Engineer: The target is a putative transcriptional regulator from Pleionea: MANYPNLGKLEVRVLEYLWANPDGTAKSIHHELNQERGITVNTVQSTLERLYRKKLLSRRKHSHSFVYSALASKEAVLGQFINEMLERFQSNAELNVAAILNAAESIDQKALDILETEIQRRRLEDKS

The starting antibody Fv, numbered sequentially along each chain (H: heavy, L: light; target residues unprefixed), is: VH: QVQLQQSGAELVKPGASVKLSCKASGYTFTDDYMYWVKQRPGQGLEWIGEIDPYDSETNFNEKFKSKATLTVDKSSSTAYMQLSSLTSEDSAVYYCTRGLKDQYWGQGTLVTVSA VL: DIQMTQSPASLSVSVGETVTITCRASENVFVLVAWYQQKQGKSPQLLVYAADRLADGVPSRFSGSGSGTQYSLKINSLQSEDFGSYYCQHYSATTSTFGGGTKLEIK

Computed backbone of the complex, before any changes:
Amino acid sequence: MANYPNLGKLEVRVLEYLWANPDGTAKSIHHELNQERGITVNTVQSTLERLYRKKLLSRRKHSHSFVYSALASKEAVLGQFINEMLERFQSNAELNVAAILNAAESIDQKALDILETEIQRRRLEDKS
Amino acid sequence: QVQLQQSGAELVKPGASVKLSCKASGYTFTDDYMYWVKQRPGQGLEWIGEIDPYDSETNFNEKFKSKATLTVDKSSSTAYMQLSSLTSEDSAVYYCTRGLKDQYWGQGTLVTVSA
Amino acid sequence: DIQMTQSPASLSVSVGETVTITCRASENVFVLVAWYQQKQGKSPQLLVYAADRLADGVPSRFSGSGSGTQYSLKINSLQSEDFGSYYCQHYSATTSTFGGGTKLEIK
């Protein structure tokens, strides 16, 4: 149906790198991720190519290798994961909102203030 | 400077075939997908399909799967689209375009199908 | 088979006004949405990709937003060079669909 990105653990870690850096190669990303045993440059390369075909990365050849950059923002991808999690549960909106707020607050102590500011901004755009 | 130079206008008869070309310069041809787009006069844009010049993999809008054939020639950095069994509905401007972020468009090729 | 329903179909506005064009996808498209400008007689040009990322060289008065099924292109303080047609596009690993377009005309 929709060709939503179904992202594995390594794909997400590669995207995290590319959200924090303007671009990356299989070697530079492998160097950053080398703290985990068993990850090879070839595995990172194949992961980059899968993300490219999902239209989540662009690539450009430089010298003898491709350089990749993220196309989708971190906010967009995280929002999609949250939406997919919520769709798995047949729950009411109140429960879903409570779960989102609890998770956000546990991650970032300023989460409620940030959410308040963003909610106000969006309501002004809807009313304009 | 990146350029996509498309072949010139075509005047063809119904039932014929035509092969349109799109020559890329100013970047590495195999870096990104080449896309093809149709625009009938005074109308909107229609996505035809795409080809990855690196391995020639293609994806098509189902509407065009039997109408269009996409190929590339890596040695000349040229993408081709062949349109078969032409009808008046195929009269349009056809664009090639590459990339999503660093996106470039050809100038378009007008195809006119006339008896 | 995703449909992109774009509105309005046409709009008459004056230089300096703020314009919003919307595009509704028939299903969730995961922010894989682009926006294009096409001036008469010219090829389309990318304005926004991934719903909210501004393409290089595009003036900051353009912005994209949206998620799920609802997406928008906003033009602040319209300039005379901004008149033309605008298209949204959903894209994916295997297919793509354009919206029907919006013709932006000078008042």

Analyst: All structures and outcomes here are model predictions, not measurements.

Engineer: Does H:K101->R/L:V29->I/L:A93->S damage the interface?

Analyst: Yes, predicted binding suffers badly. H:K101 in CDR-H3 rests against L71, while the two light-chain residues make little contact. The mutant cannot be placed reliably, so the cause is unclear.

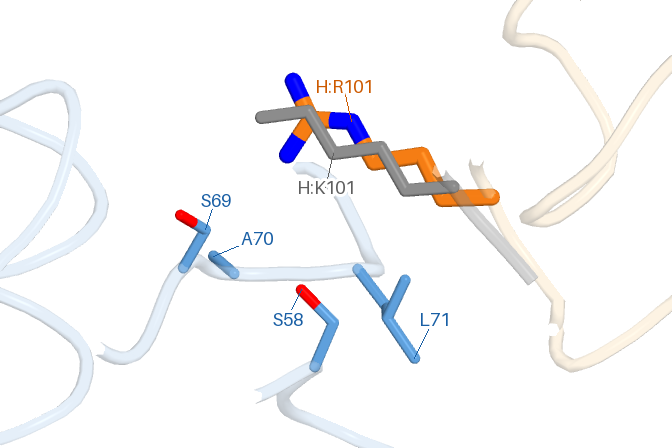
H:K101->R near S58 and L71, with the old side chain gray, the new orange and target residues blue. Throughout, dashed lines are the polar contacts of just the one model drawn; the text counts only contacts that most of the models share.

Engineer: Is H:Y33->W/H:Y54->F/L:Y91->H an upgrade or a downgrade?

Analyst: A sideways move, by prediction. H:W33 still lies against Y52 and K55, and H:F54 against F66, suggesting that the rings matter more than their hydroxyls. L:H91 loses K55, but L:L32 and L:A93 pick it up.

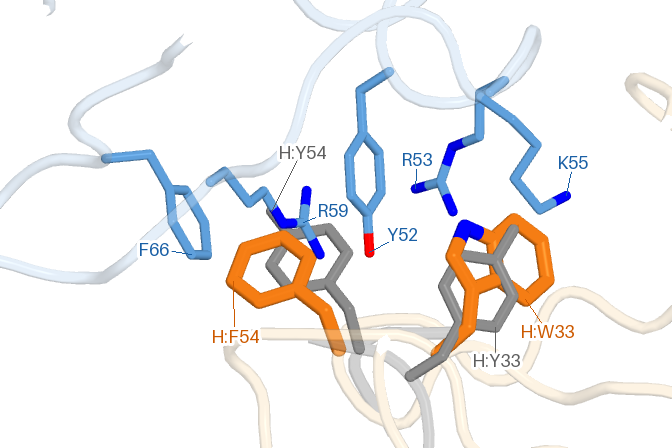
H:Y33->W/H:Y54->F with Y52, K55 and F66.

Engineer: True or false: H:D31->N/L:Y49->F binds less tightly than the best design so far.

Analyst: False; predicted binding is roughly equal. In CDR-H1, H:N31 loses a backbone hydrogen bond to R59 but keeps its bond to K61's backbone, so charge seems optional here. Framework residue L:F49 covers L71 as tyrosine does.

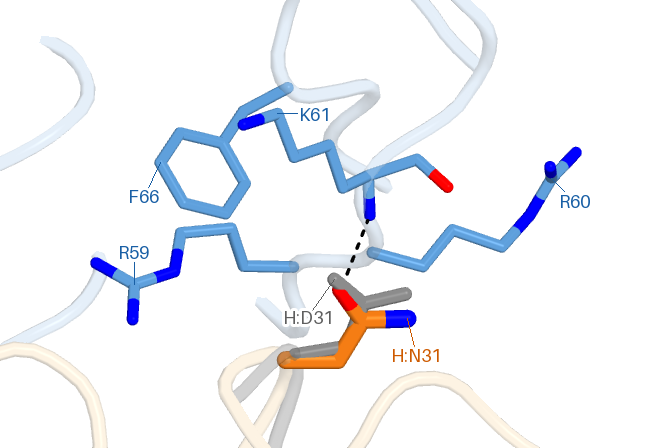
H:D31->N beside R59, R60 and K61.

Engineer: What does H:D31->G/H:D32->Y do to affinity?

Analyst: It sharply lowers predicted affinity, leaving no dependable pose. Glycine removes the side chain that bonds to K61's backbone, and tyrosine may be too bulky where H:D32 hydrogen-bonds to Y52.

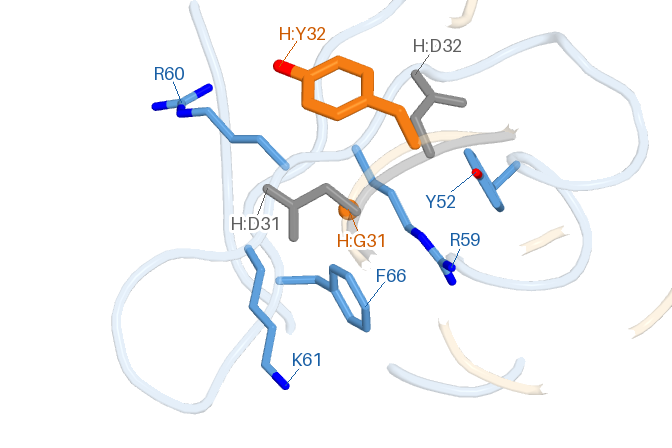
H:D31->G/H:D32->Y near Y52 and K61.

Engineer: Does H:D31->I/L:S92->E harm the interface?

Analyst: Yes, severely in the model, and no clear pose emerges. Isoleucine's side chain cannot hydrogen-bond to K61, while glutamate might crowd the spot where L:S92 in CDR-L3 meets N3 and K55.

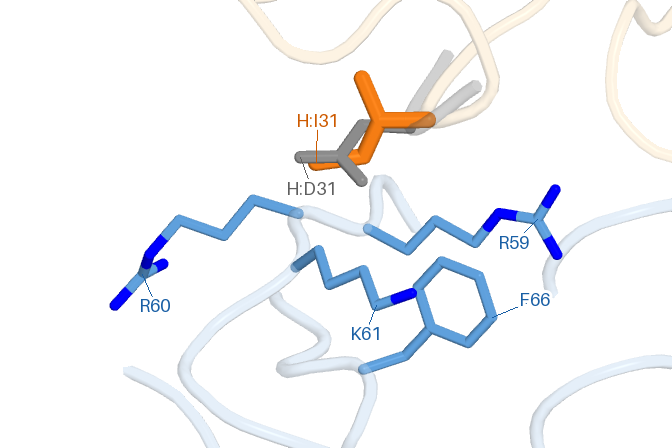
H:D31->I beside R59, R60 and K61.

Engineer: Upgrade or downgrade: H:T30->Q/H:Y33->L/H:L100->Y?

Analyst: A large predicted downgrade. The original residues contact R59, Y52, K55 and L71, so several supports change at once. With no trustworthy pose, I cannot single one out.

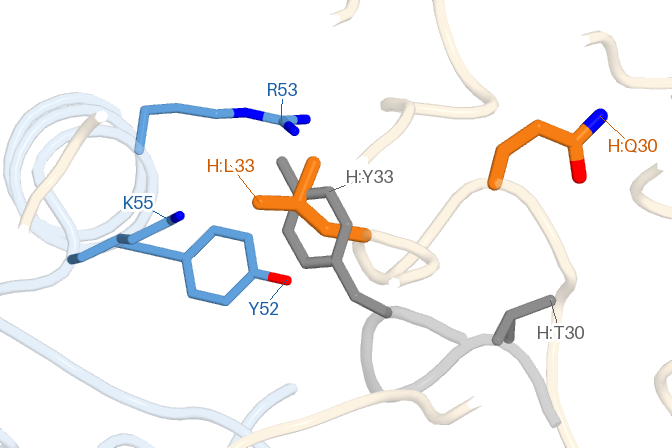
H:Y33->L/H:T30->Q with Y52, R53 and K55.

Engineer: True or false: H:D31->E weakens binding.

Analyst: False; it is predicted to bind more tightly and becomes the best design so far. Glutamate keeps aspartate's contacts with R59, R60 and K61, and H:T28 now touches K61 too. The extra methylene may let the loop sit more comfortably along this basic strand.

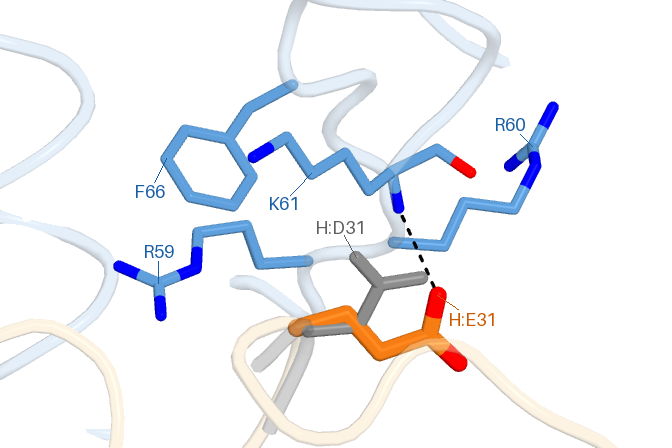
H:D31->E beside R59, R60 and K61.

Engineer: How does H:Y33->E/H:D52->Q affect affinity?

Analyst: It lowers computed affinity. H:E33 gains a salt bridge to K55 but gives up the ring's packing and a hydrogen bond to R53. In CDR-H2, H:Q52 contacts Y52 and R53 but forfeits salt bridges to R53 and R59. The new contacts apparently fail to repay those losses.

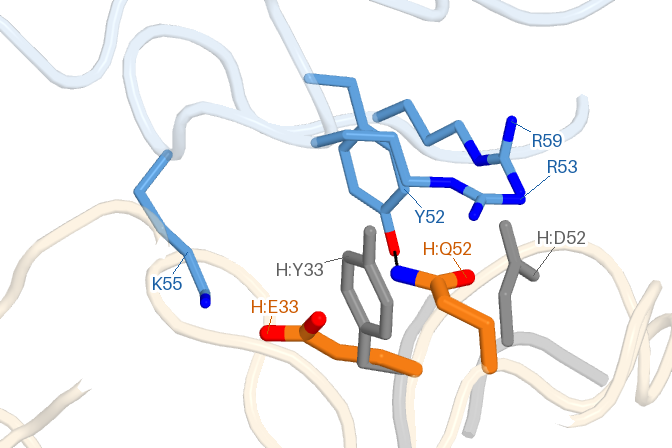
H:D52->Q/H:Y33->E among Y52, R53, K55 and R59.

Engineer: Does H:E31->D/L:L32->A damage the interface?

Analyst: Yes, predicted binding falls steeply, with no reliable pose. The starting design tolerates aspartate, which points to L:L32->A. That CDR-L1 leucine only grazes K55, so its bulk may support the surrounding loops.

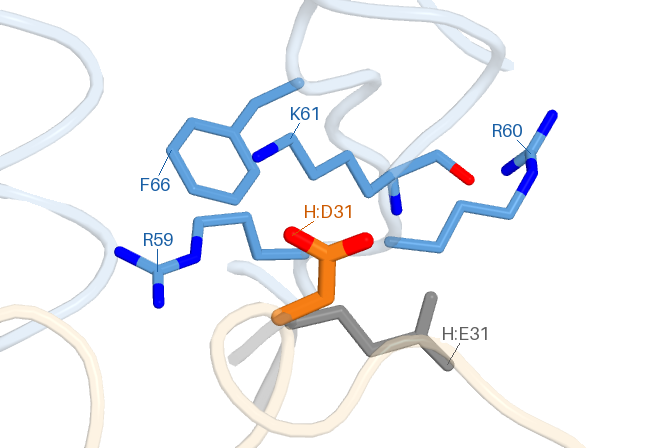
H:E31->D near R59 and K61, overlaid on the earlier design's pose.

Engineer: Is H:Y35->D/H:E50->L/L:S92->N a step up or down?

Analyst: Far down, the model says, and the pose is unresolved. All three original residues contact K55. Removing H:E50's salt bridge and H:Y35's ring plausibly dismantles the site holding that lysine.

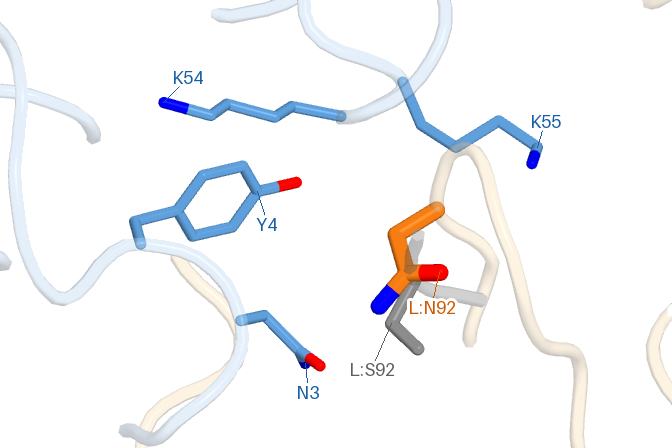
L:S92->N near N3 and K55, overlaid on the earlier design's pose.

Engineer: True or false: H:E57->R/L:F30->L binds less tightly than the best design so far.

Analyst: False; predicted binding tightens, and both mutations carry forward. In CDR-L1, L:L30 meets P5, V77 and Q80, where phenylalanine touches G79 and Q80. H:R57 packs against R53 but replaces a salt bridge with neighbouring positive charges. Better hydrophobic seating may outweigh that, though neither mutation is tested alone.

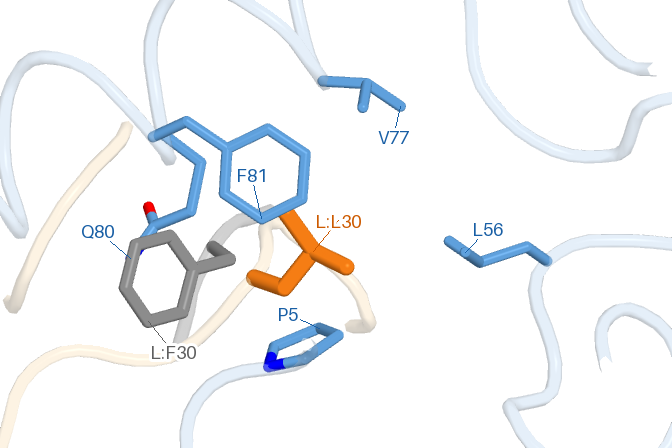
L:F30->L among P5, V77 and Q80, with the old binder overlaid on the new pose.

Engineer: What does H:Y35->I/H:L100->G do to affinity?

Analyst: Predicted affinity plunges, and the binder finds no convincing placement. H:Y35 and H:L100 both flank K55, and the leucine also covers L71. Shrinking them probably strips away packing, and glycine may loosen CDR-H3.

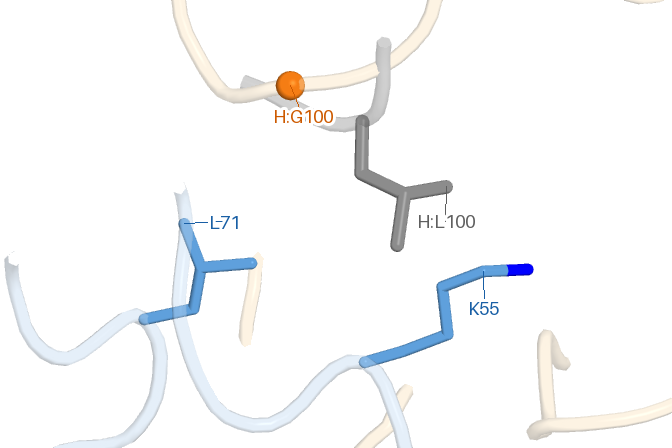
H:L100->G beside K55 and L71.

Engineer: Does L:N28->Y/L:L30->F/L:D52->E hurt the interface?

Analyst: No, it likely benefits binding, making this the best design so far. L:Y28 lies along helix residues N83, E84 and E87 and hydrogen-bonds to E87, where asparagine only brushes the surface. The restored L:F30 adds Y4, L56 and F81 to leucine's contacts, and L:E52 in CDR-L2 reaches S73. Broader coverage may explain the gain, but the credit cannot be divided.

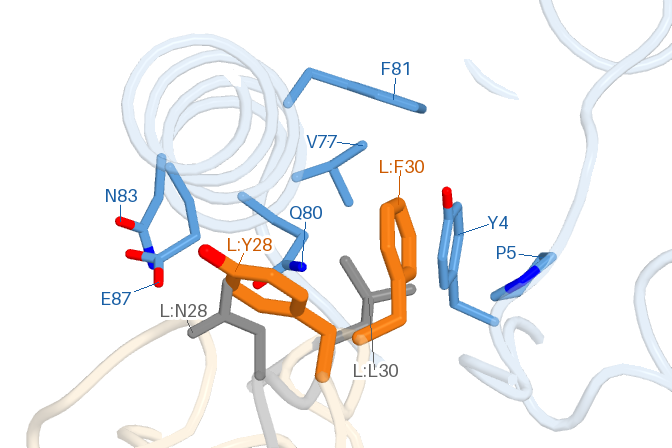
L:L30->F/L:N28->Y with Y4, P5, F81 and E87.

Engineer: Upgrade or downgrade: H:D32->E/H:D52->K/L:Y28->K?

Analyst: A major predicted downgrade. H:E32 keeps the bond to Y52, and L:K28 trades the ring for salt bridges to E84 and E87. However, H:K52 loses both arginine salt bridges and puts positive charge beside R53, which also loses H:D55 and its bond to H:Y33. That charge reversal is my main suspect.

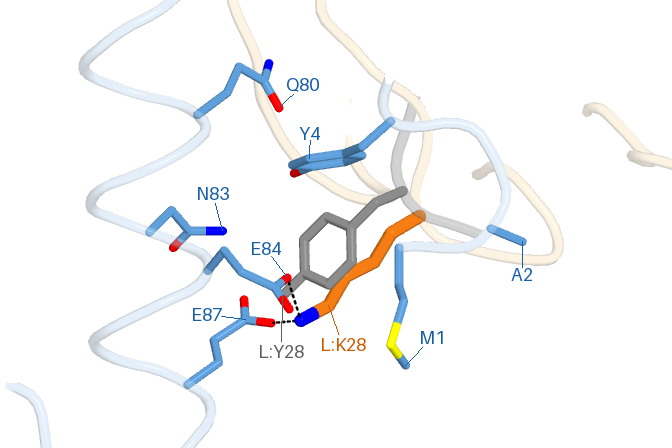
L:Y28->K near N83, E84 and E87.

Engineer: True or false: H:Y54->H/H:L100->Y/L:S92->F binds less tightly.

Analyst: True, according to the prediction. H:H54 retains F66, but H:Y100 keeps only K55, and L:F92 exchanges a backbone bond to K55 for contact with P5. R53 also loses bonds to H:Y33 and H:D52, so the bulkier residues may shift the whole fit.

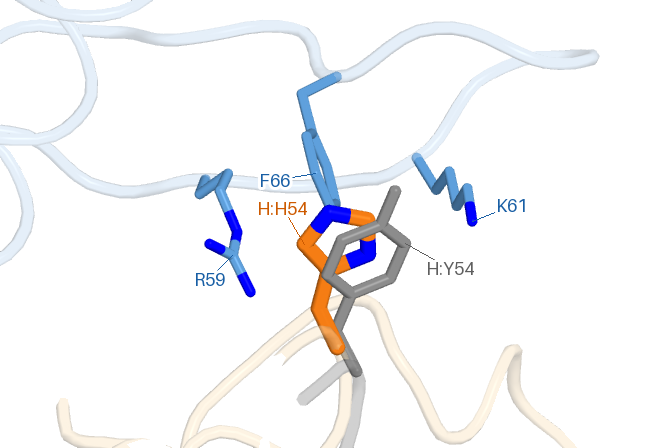
H:Y54->H near R59, K61 and F66.

Engineer: What does L:E27->D/L:Y28->V do to affinity?

Analyst: Nothing meaningful; predicted affinity holds steady, and the best design so far stays. L:D27 settles against M1, while L:V28 abandons the helix and just skims N3 and Y4. Tyrosine's contacts therefore seem dispensable, or are offset here.

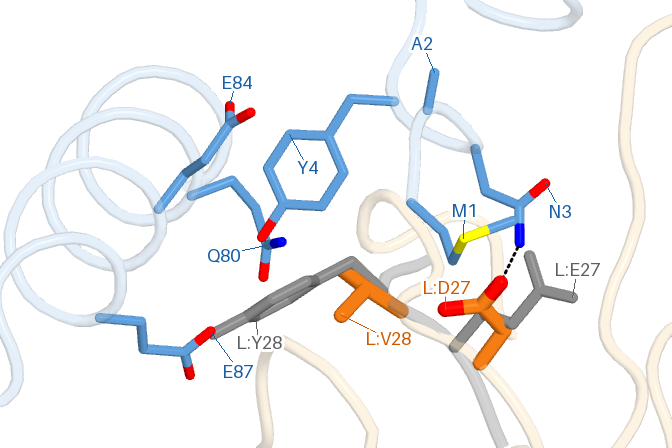
L:Y28->V/L:E27->D with M1, Y4 and E87.

Engineer: Does H:E31->Y/H:R57->Q/L:A50->T damage the interface?

Analyst: Yes, predicted binding suffers greatly. H:Q57 hydrogen-bonds to R53, and L:T50 adds L71 to its A72 contact. But H:Y31 reaches F66 while losing the bonds to R59 and K61, and H:D32 and H:Y33 lose theirs to Y52. A displaced CDR-H1 is the likeliest explanation.

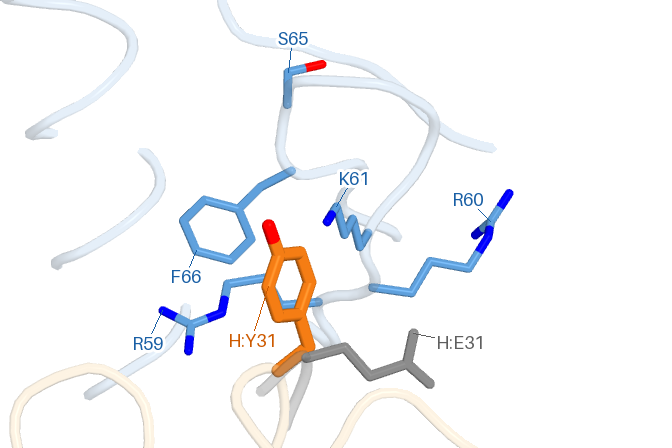
H:E31->Y with R59, K61 and F66.

Engineer: Which design comes out best overall?

Analyst: The one carrying H:D31->E/H:E57->R/L:N28->Y/L:D52->E. It is predicted to bind far better than the start, with moderate confidence in its interface: VH: QVQLQQSGAELVKPGASVKLSCKASGYTFTEDYMYWVKQRPGQGLEWIGEIDPYDSRTNFNEKFKSKATLTVDKSSSTAYMQLSSLTSEDSAVYYCTRGLKDQYWGQGTLVTVSA VL: DIQMTQSPASLSVSVGETVTITCRASEYVFVLVAWYQQKQGKSPQLLVYAAERLADGVPSRFSGSGSGTQYSLKINSLQSEDFGSYYCQHYSATTSTFGGGTKLEIK

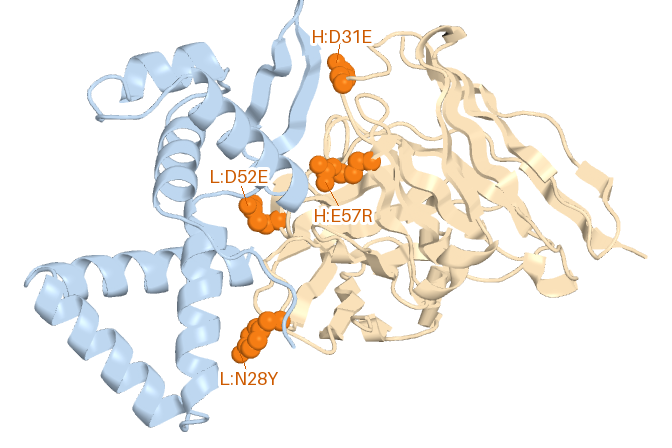
The final complex, with the target pale blue, the binder pale orange and changed side chains as orange spheres.

Engineer: What does this target want from a binder?

Analyst: The predictions favor acids facing its basic residues: H:E31 along R59 to K61, H:D52 and H:D55 at R53, and H:E50 at K55. H:57 is an exception, accepting arginine. They favor a hydrogen-bonding acid at H:32, aromatics at H:33 and H:54 against Y52 and F66, and H:Y35, H:L100 and L:L32 around K55. A hydrophobic residue at L:30 suits the patch around P5 and V77, while L:28 is more forgiving.

They argue against glycine or bulky hydrophobic residues at H:31, losing the acid at H:52, enlarging L:S92, and stripping the packing around K55. Most of those warnings come from combined mutations, so each is an inference.